# Side-chain edits at the interface of a minibinder and a metal-binding protein

Target, a metal-binding protein from Actinomycetota, or possibly one domain of it: MFIDLNDLALRGGERHQRVYSLDVAPVVLGGAGYQVLVPDGVKVAVNRVAGGFLLDVSLDARVYGPCARCLQEAVLEVHAEQQEFAATAKGGWEGTELSEFIEELVADISAITREALVLALPAQIVCAPECKGLCPRCGHDLNVGCCACGPEGIDERWGVLKDLRLGDDVAP

Starting design, a minibinder of 63 residues: DDEILERLYIIYERLARLAEYYKKQGSENGFRLYFFLQRLIRKIKRFLKAYEEFREARRLLQQ

The site combines a strand that carries target Gln82 to Phe85, an acidic group formed by Glu84, Glu100 and Glu115, and a hydrophobic stretch of helix at Val118 and Leu119. The starting binder lies against it through its second helix. Binder Phe35 rests on the strand, while Arg39, Arg42, Lys43 and Arg46 form salt bridges with the acidic group.

Structures and binding changes alike are computed predictions, not laboratory measurements. Each candidate is made from the best design so far, the incumbent, and its edits carry forward only if it replaces that design.

## The central strand and the acidic group

The first candidate combines A16Q, R39K, K45L and E53N. According to the prediction, it binds the target better than the starting design, and it becomes the incumbent. Binder Arg39 lies against target Leu98 and pairs with Glu100. In a shifted pose, Lys39 keeps that salt bridge, adds another to Glu84, touches Glu97 and hydrogen-bonds to the Leu98 backbone. Binder Leu45 and Asn53 only graze the target, and Lys43 loses its salt bridge.

The first helix also joins the interface. Binder Gln16 hydrogen-bonds to the backbone of target Glu81, binder Arg17 pairs with that residue's carboxylate, and binder Tyr9 settles on target Leu119 and Ala120. The wider footprint may explain the gain, although no single edit can be credited.

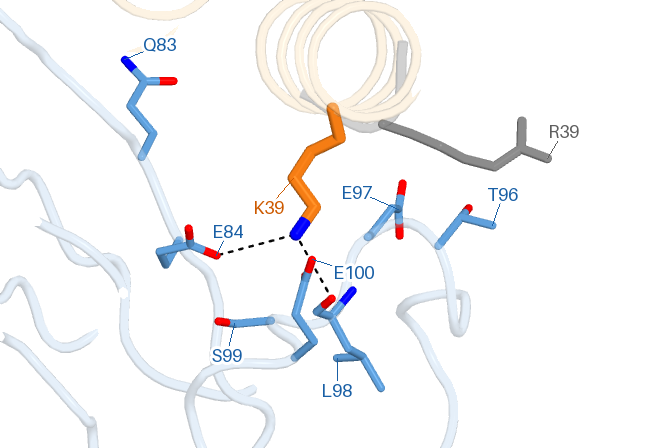
R39K near target Glu84, Glu97, Leu98 and Glu100, with the old binder laid onto the new pose, the old side chain gray, the new one orange and target residues blue. Each close-up shows one of several predicted models, with close polar atoms joined by dashes; a bond that most other predictions lack is treated as absent in the text.

The R42L candidate is classified by the prediction as strongly affinity-reducing and is dropped. Binder Arg42 lies along target Gln82 and Leu119, hydrogen-bonds to the Gln83 backbone and forms salt bridges with Glu84 and Glu115. Leucine merely brushes Leu119, and the pose moves. A short, uncharged side chain presumably cannot link the target's strand and helix as arginine does.

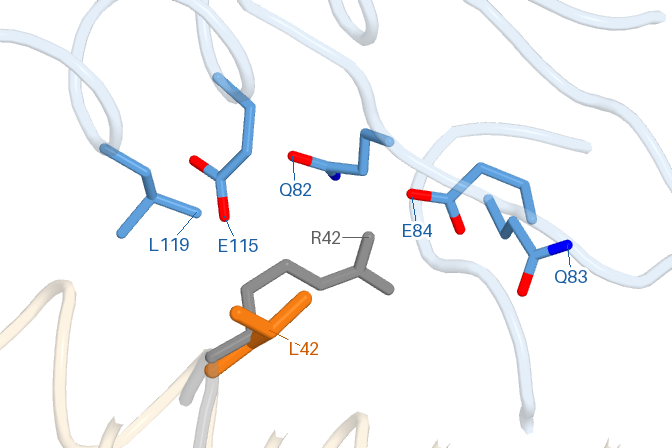
R42L among target Gln82, Gln83, Glu84, Glu115 and Leu119.

Together, K39H, R42N, R46L and N53Y are expected to disfavor complex formation strongly, so the incumbent stays. Binder His39 hydrogen-bonds to target Glu84, but the salt bridges from binder positions 39, 42 and 46 all disappear. In the altered pose, binder Leu46 lies against target Glu115, Val118 and Leu119, and binder Tyr53 against target Leu29, Gly30, Ala123 and Gln124. The added packing apparently cannot make up for the lost charge pairing.

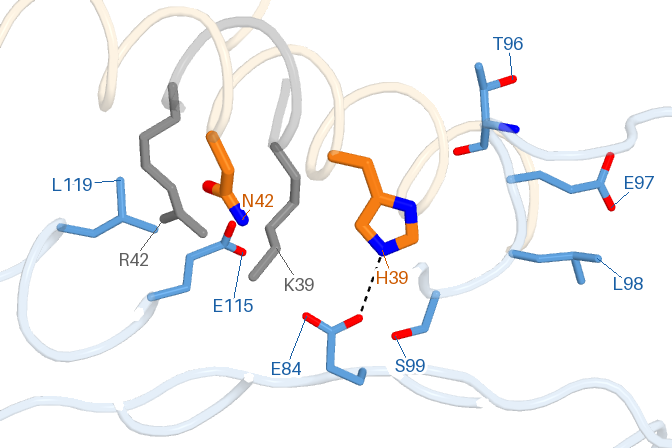
K39H and R42N near target Glu84, Thr96, Leu98, Glu115 and Leu119, with the old binder laid onto the new pose.

For Q16Y, Q38K, R42K and E56D, the predicted result is a large impairment, and the set is discarded. The candidate has no reliable placement on the target, so its contacts cannot be read. Lysine keeps the charge of binder Arg42 but lacks the broad guanidinium group that can engage several partners at once. That is a plausible cause, though the other edits, including the change to the hydrogen-bonding Gln16, may contribute.

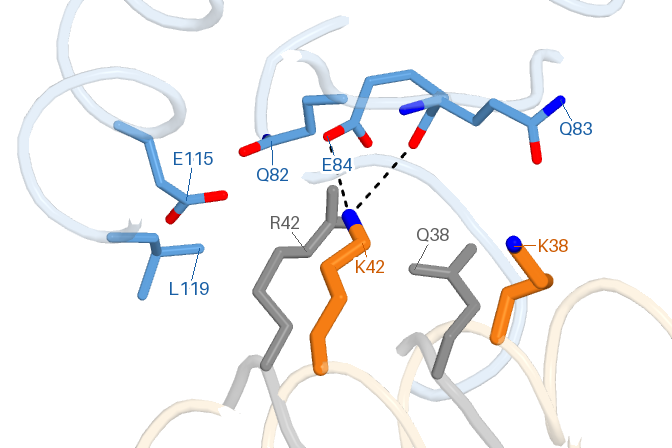
R42K and Q38K with target Gln82, Gln83, Glu84, Glu115 and Leu119.

## The aromatic patch around target Phe85 and Trp93

The binder with F35V is modelled as a much weaker hit than the incumbent and is not kept. Binder Phe35 spans target Gln83, Glu84, Phe85, Trp93 and Glu97, whereas valine reaches only Phe85 and Trp93. The binder shifts, and its Tyr9 and Arg17 lose their contacts. The surface seems to need the breadth of a ring as well as its hydrophobic character.

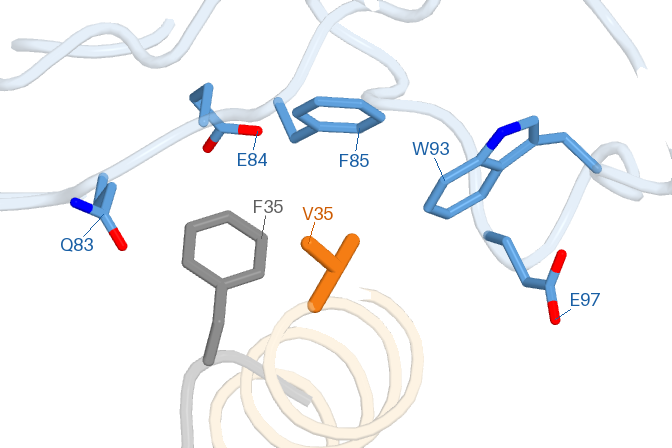
F35V against target Gln83, Glu84, Phe85, Trp93 and Glu97.

In terms of predicted binding, F31Y is a large step backward from the incumbent, which stands. Binder Phe31 sits against target Leu54 and Trp93, while tyrosine meets Val49 and Phe85 instead. Binder Arg32 also loses its hydrogen bond to the backbone of target Gly92, and binder Tyr9 loses its packing. The added hydroxyl may be poorly accommodated in the original, largely nonpolar setting.

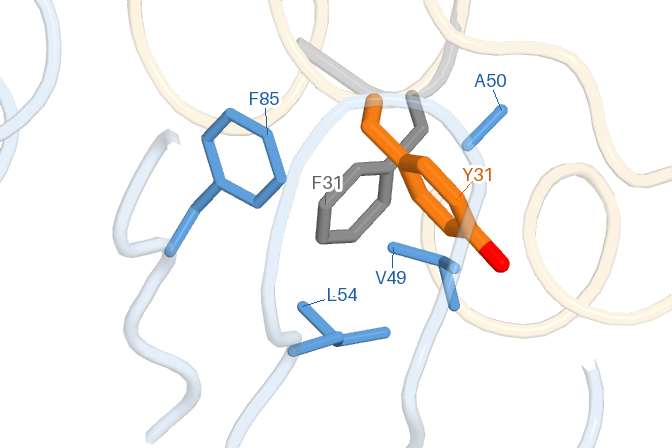
F31Y near target Val49, Ala50, Leu54 and Phe85, with the old binder laid onto the new pose.

## The first helix and its neighbors on the second

The next candidate carries Y9A, Q38D, K43F and N53K. According to the prediction, it binds far worse than the incumbent, and it is set aside. No dependable pose emerges. Alanine removes the binder ring that covers target Leu119 and Ala120, and binder Asp38 brings negative charge toward an acidic site. Either could matter, but the effects cannot be separated.

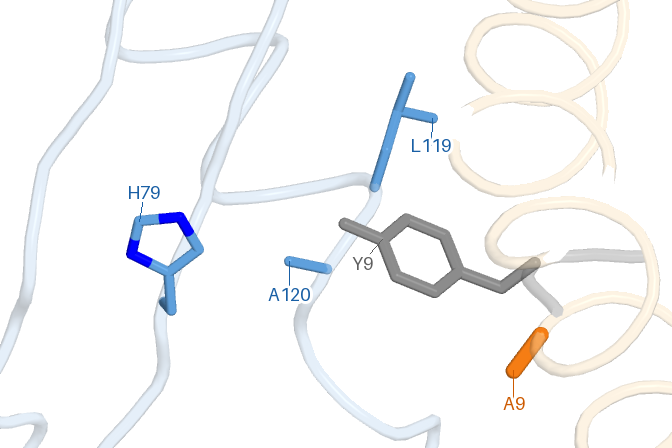
Y9A near target His79, Leu119 and Ala120, with the variant laid onto the earlier design's pose.

The combination of Y9A, K43A, L45F and R46Q is predicted to be strongly affinity-reducing and is dropped. Its position on the target is unresolved. In the incumbent, binder Lys43 and Leu45 make only marginal contact. The likelier costs are therefore the Tyr9 ring and the charge of Arg46, which pairs with target Glu100 and Glu115 in a way that neutral glutamine cannot.

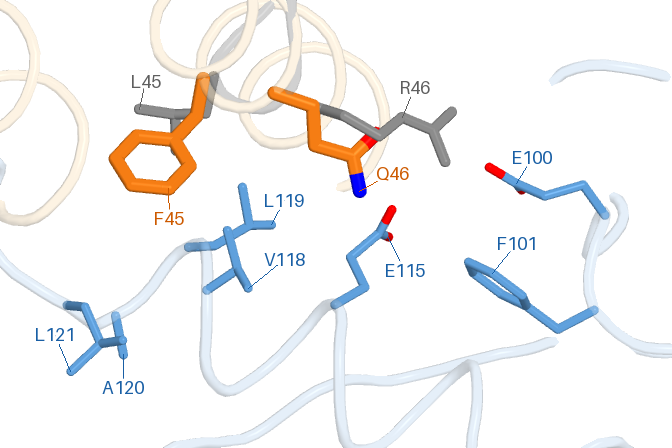
R46Q and L45F near target Glu100, Glu115, Val118 and Leu119, with the variant laid onto the earlier design's pose.

D2S, R17Y, F31M and K43G together are expected to disfavor complex formation by a wide margin, leaving the incumbent in place. The pose changes, and none of the new residues holds a steady contact. The result may reflect the loss of both the salt bridge from binder Arg17 to target Glu81 and the fit of binder Phe31 against target Leu54 and Trp93.

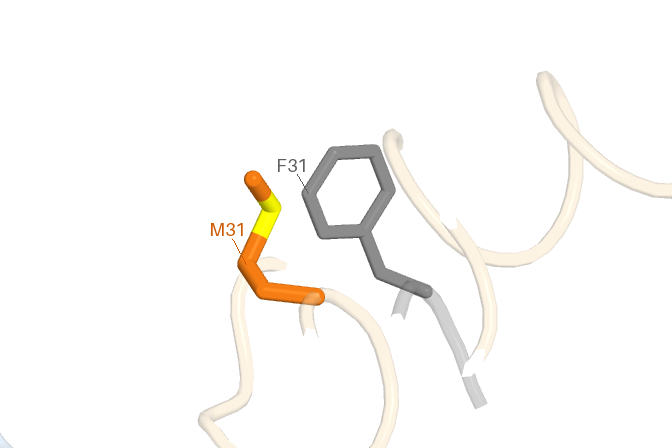
F31M, with the old binder laid onto the new pose and no target residue close enough to be drawn.

For A19P, the computed outcome is a large impairment, and alanine is retained. Proline actually makes closer contact with target Gln83, so the local packing does not explain the result. Proline lacks the amide hydrogen needed for helical hydrogen bonding and may distort the first helix. Consistent with this, binder Glu20 loses its hydrogen bond to target Gln83, and binder Phe31 leaves target Trp93.

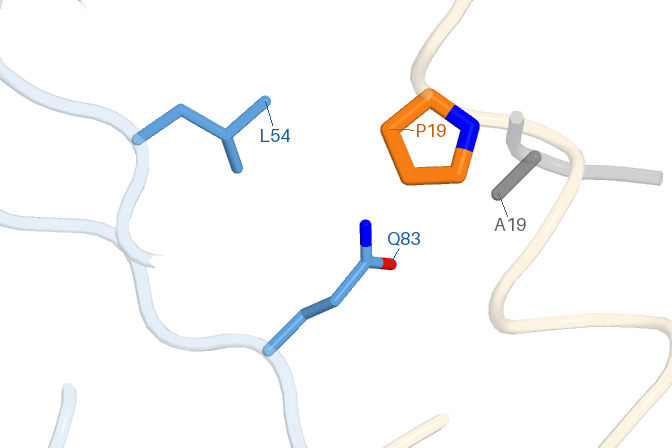
A19P beside target Leu54 and Gln83.

The binder with Y9L, R17N, R42Y and K49F is a much weaker predicted hit than the incumbent and is discarded. It cannot be placed with confidence. The edits remove the charges that binder Arg17 and Arg42 present to target glutamates. They also remove the amine of binder Lys49, a residue that hydrogen-bonds to the backbone of target Val118, Leu119 and Leu121. Several losses probably combine.

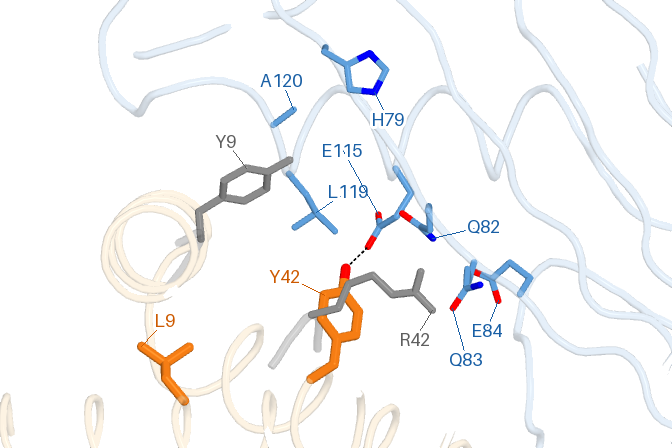
R42Y and Y9L near target His79, Glu84, Glu115, Leu119 and Ala120.

In terms of modelled binding, the set Y9I, R32Y, R42L and E56D falls far behind the incumbent and is not kept. No trustworthy pose is available. R42L is already very costly alone and may be enough to explain this. R32Y also gives up the charge with which binder Arg32, resting on target Trp93, pairs with target Glu97.

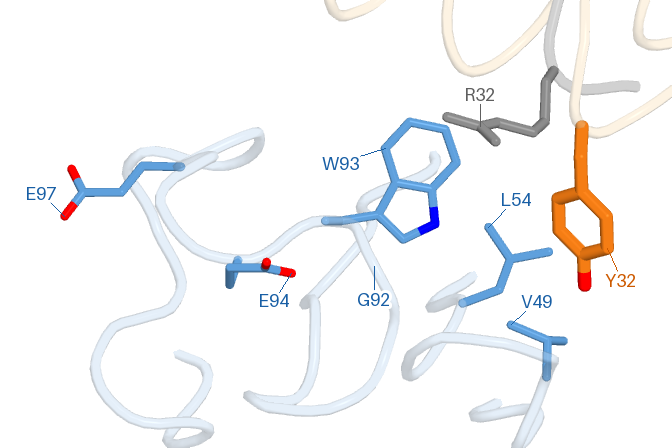
R32Y near target Leu54, Gly92, Trp93 and Glu97.

## The salt bridges to target Glu81, Glu84 and Glu115

According to the prediction, the R17L variant binds far worse than the incumbent, so arginine stays. Leucine finds no steady partner in place of the salt bridge to target Glu81, and binder Tyr9 slips off target Ala120. This isolated edit suggests that the charge pair helps secure the first helix.

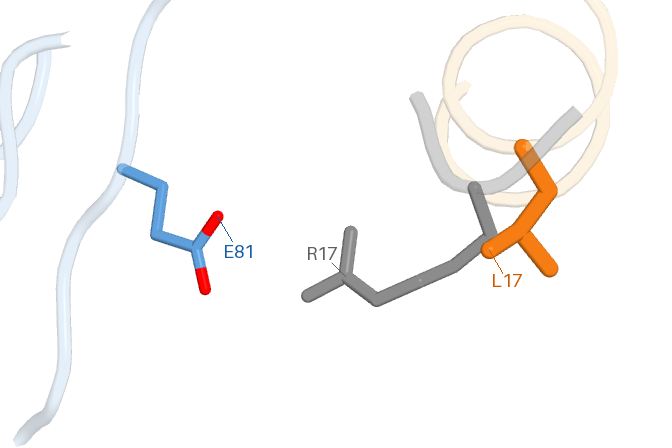
R17L opposite target Glu81.

The R42S candidate is classified by the prediction as strongly affinity-reducing and is dropped. It yields no reliable pose. Serine is polar, but it is uncharged and much too short to span target Glu84 and Glu115. Read alongside R42L, this suggests that neither a small polar group nor a hydrophobic one can stand in for binder Arg42.

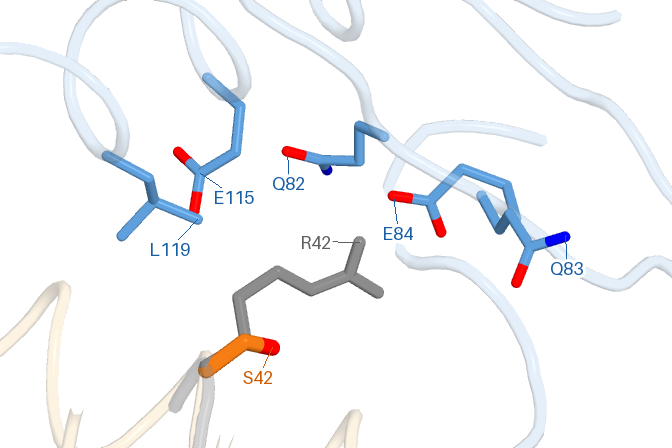
R42S with target Gln82, Gln83, Glu84, Glu115 and Leu119.

## The loops around target Gly30 and Pro122

L60R is expected to favor complex formation, and this candidate becomes the incumbent. Binder Leu60 only skims target Gly30, whereas arginine lies against it and hydrogen-bonds to its backbone. Glycine leaves the main chain accessible, which plausibly suits a long hydrogen-bond donor. The gain comes even though binder Lys49 no longer packs against target Val118.

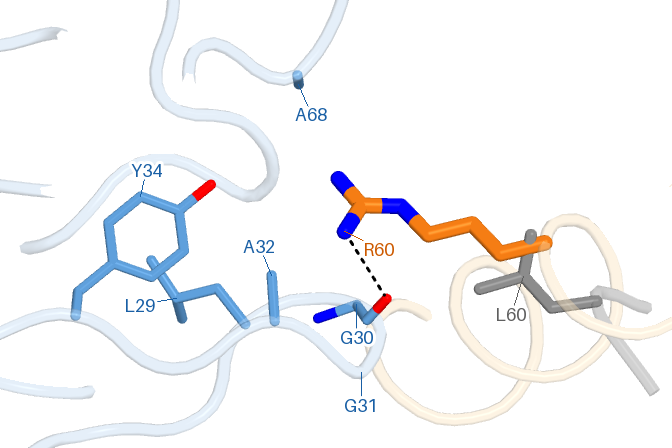
L60R near target Leu29, Gly30, Gly31, Tyr34 and Ala68.

For L5R, the predicted result is an improvement, and the edit is carried forward. Binder Leu5 has no steady contact, while arginine lightly touches target Leu119, Leu121, Pro122 and Ala123. Binder Lys49 trades packing against target Leu119 for Val118 and bonds to the Pro122 backbone, and binder Glu52 meets target Ala123. Salt bridges from binder Lys23 to target Asp56 and from binder Lys39 to target Glu100 are lost. Closer engagement of the loop may help, but these mixed changes do not clearly account for the gain.

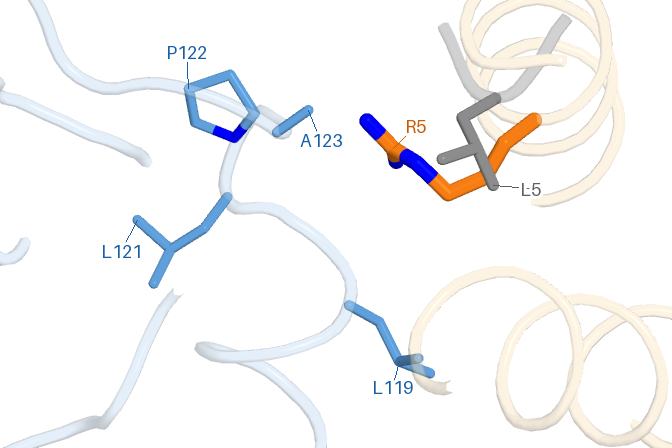
L5R beside target Leu119, Leu121, Pro122 and Ala123.

The binder with E20S, K23R, K49Q and L61R is a stronger predicted hit than the incumbent and replaces it. Binder Glu20 sits close to the like charges of target Asp56 and Glu81, and serine removes that conflict while keeping a hydrogen bond to target Gln83. Binder Arg23 still rests on target Leu54, though near the positive target Arg15. Binder Gln49 keeps contact with target Val118 but loses the backbone hydrogen bonds, and binder Arg61 has no steady partner.

Elsewhere, binder Arg5 gains a hydrogen bond to the backbone of target Leu119, while binder Gln16 and Lys39 release target Glu81 and Glu84, respectively. Relief of repulsion at position 20 is a reasonable explanation, but no candidate isolates it.

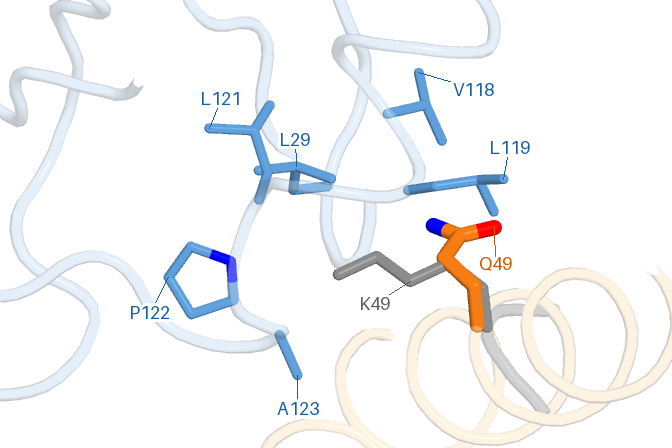
K49Q near target Leu29, Val118, Leu119, Leu121 and Pro122.

## The whole interface

This last candidate is the best design overall: DDEIRERLYIIYERLQRLASYYRKQGSENGFRLYFFLQKLIRKILRFLQAYENFREARRRRQQ

It carries L5R, A16Q, E20S, K23R, R39K, K45L, K49Q, E53N, L60R and L61R. It is predicted to bind far better than the starting design, through a confidently modelled interface involving both helices. In this complex, binder Arg5 hydrogen-bonds to the backbone of target Leu119 and Leu121, and binder Arg60 now hydrogen-bonds to target Tyr34.

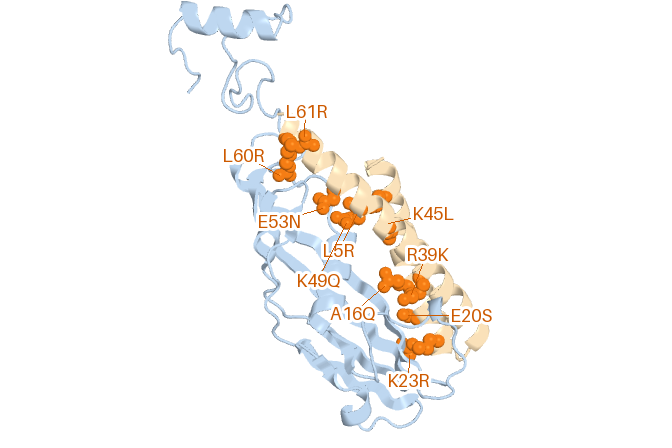
The whole final complex, with the target pale blue, the binder pale orange and the side chains that differ from the start as orange spheres.

The predictions favor a binder that meets this target's glutamates with long, positively charged side chains. The clearest cases are binder Arg42, between target Glu84 and Glu115, and binder Arg17, opposite target Glu81. They also favor phenylalanine at binder positions 31 and 35, over the patch formed by target Leu54, Phe85 and Trp93. Binder Tyr9 against target Leu119 and Ala120, and binder Arg46 against target Glu100 and Glu115, appear worth keeping, although the evidence comes only from combined edits.

At the edges, the predictions favor arginine at binder positions 5 and 60, within reach of the target's loops, and possibly a small, neutral hydrogen-bonding residue at position 20. They argue against removing the charge of Arg17 or Arg42, shrinking Phe35, adding a hydroxyl to Phe31, or placing proline at position 19 in the first helix.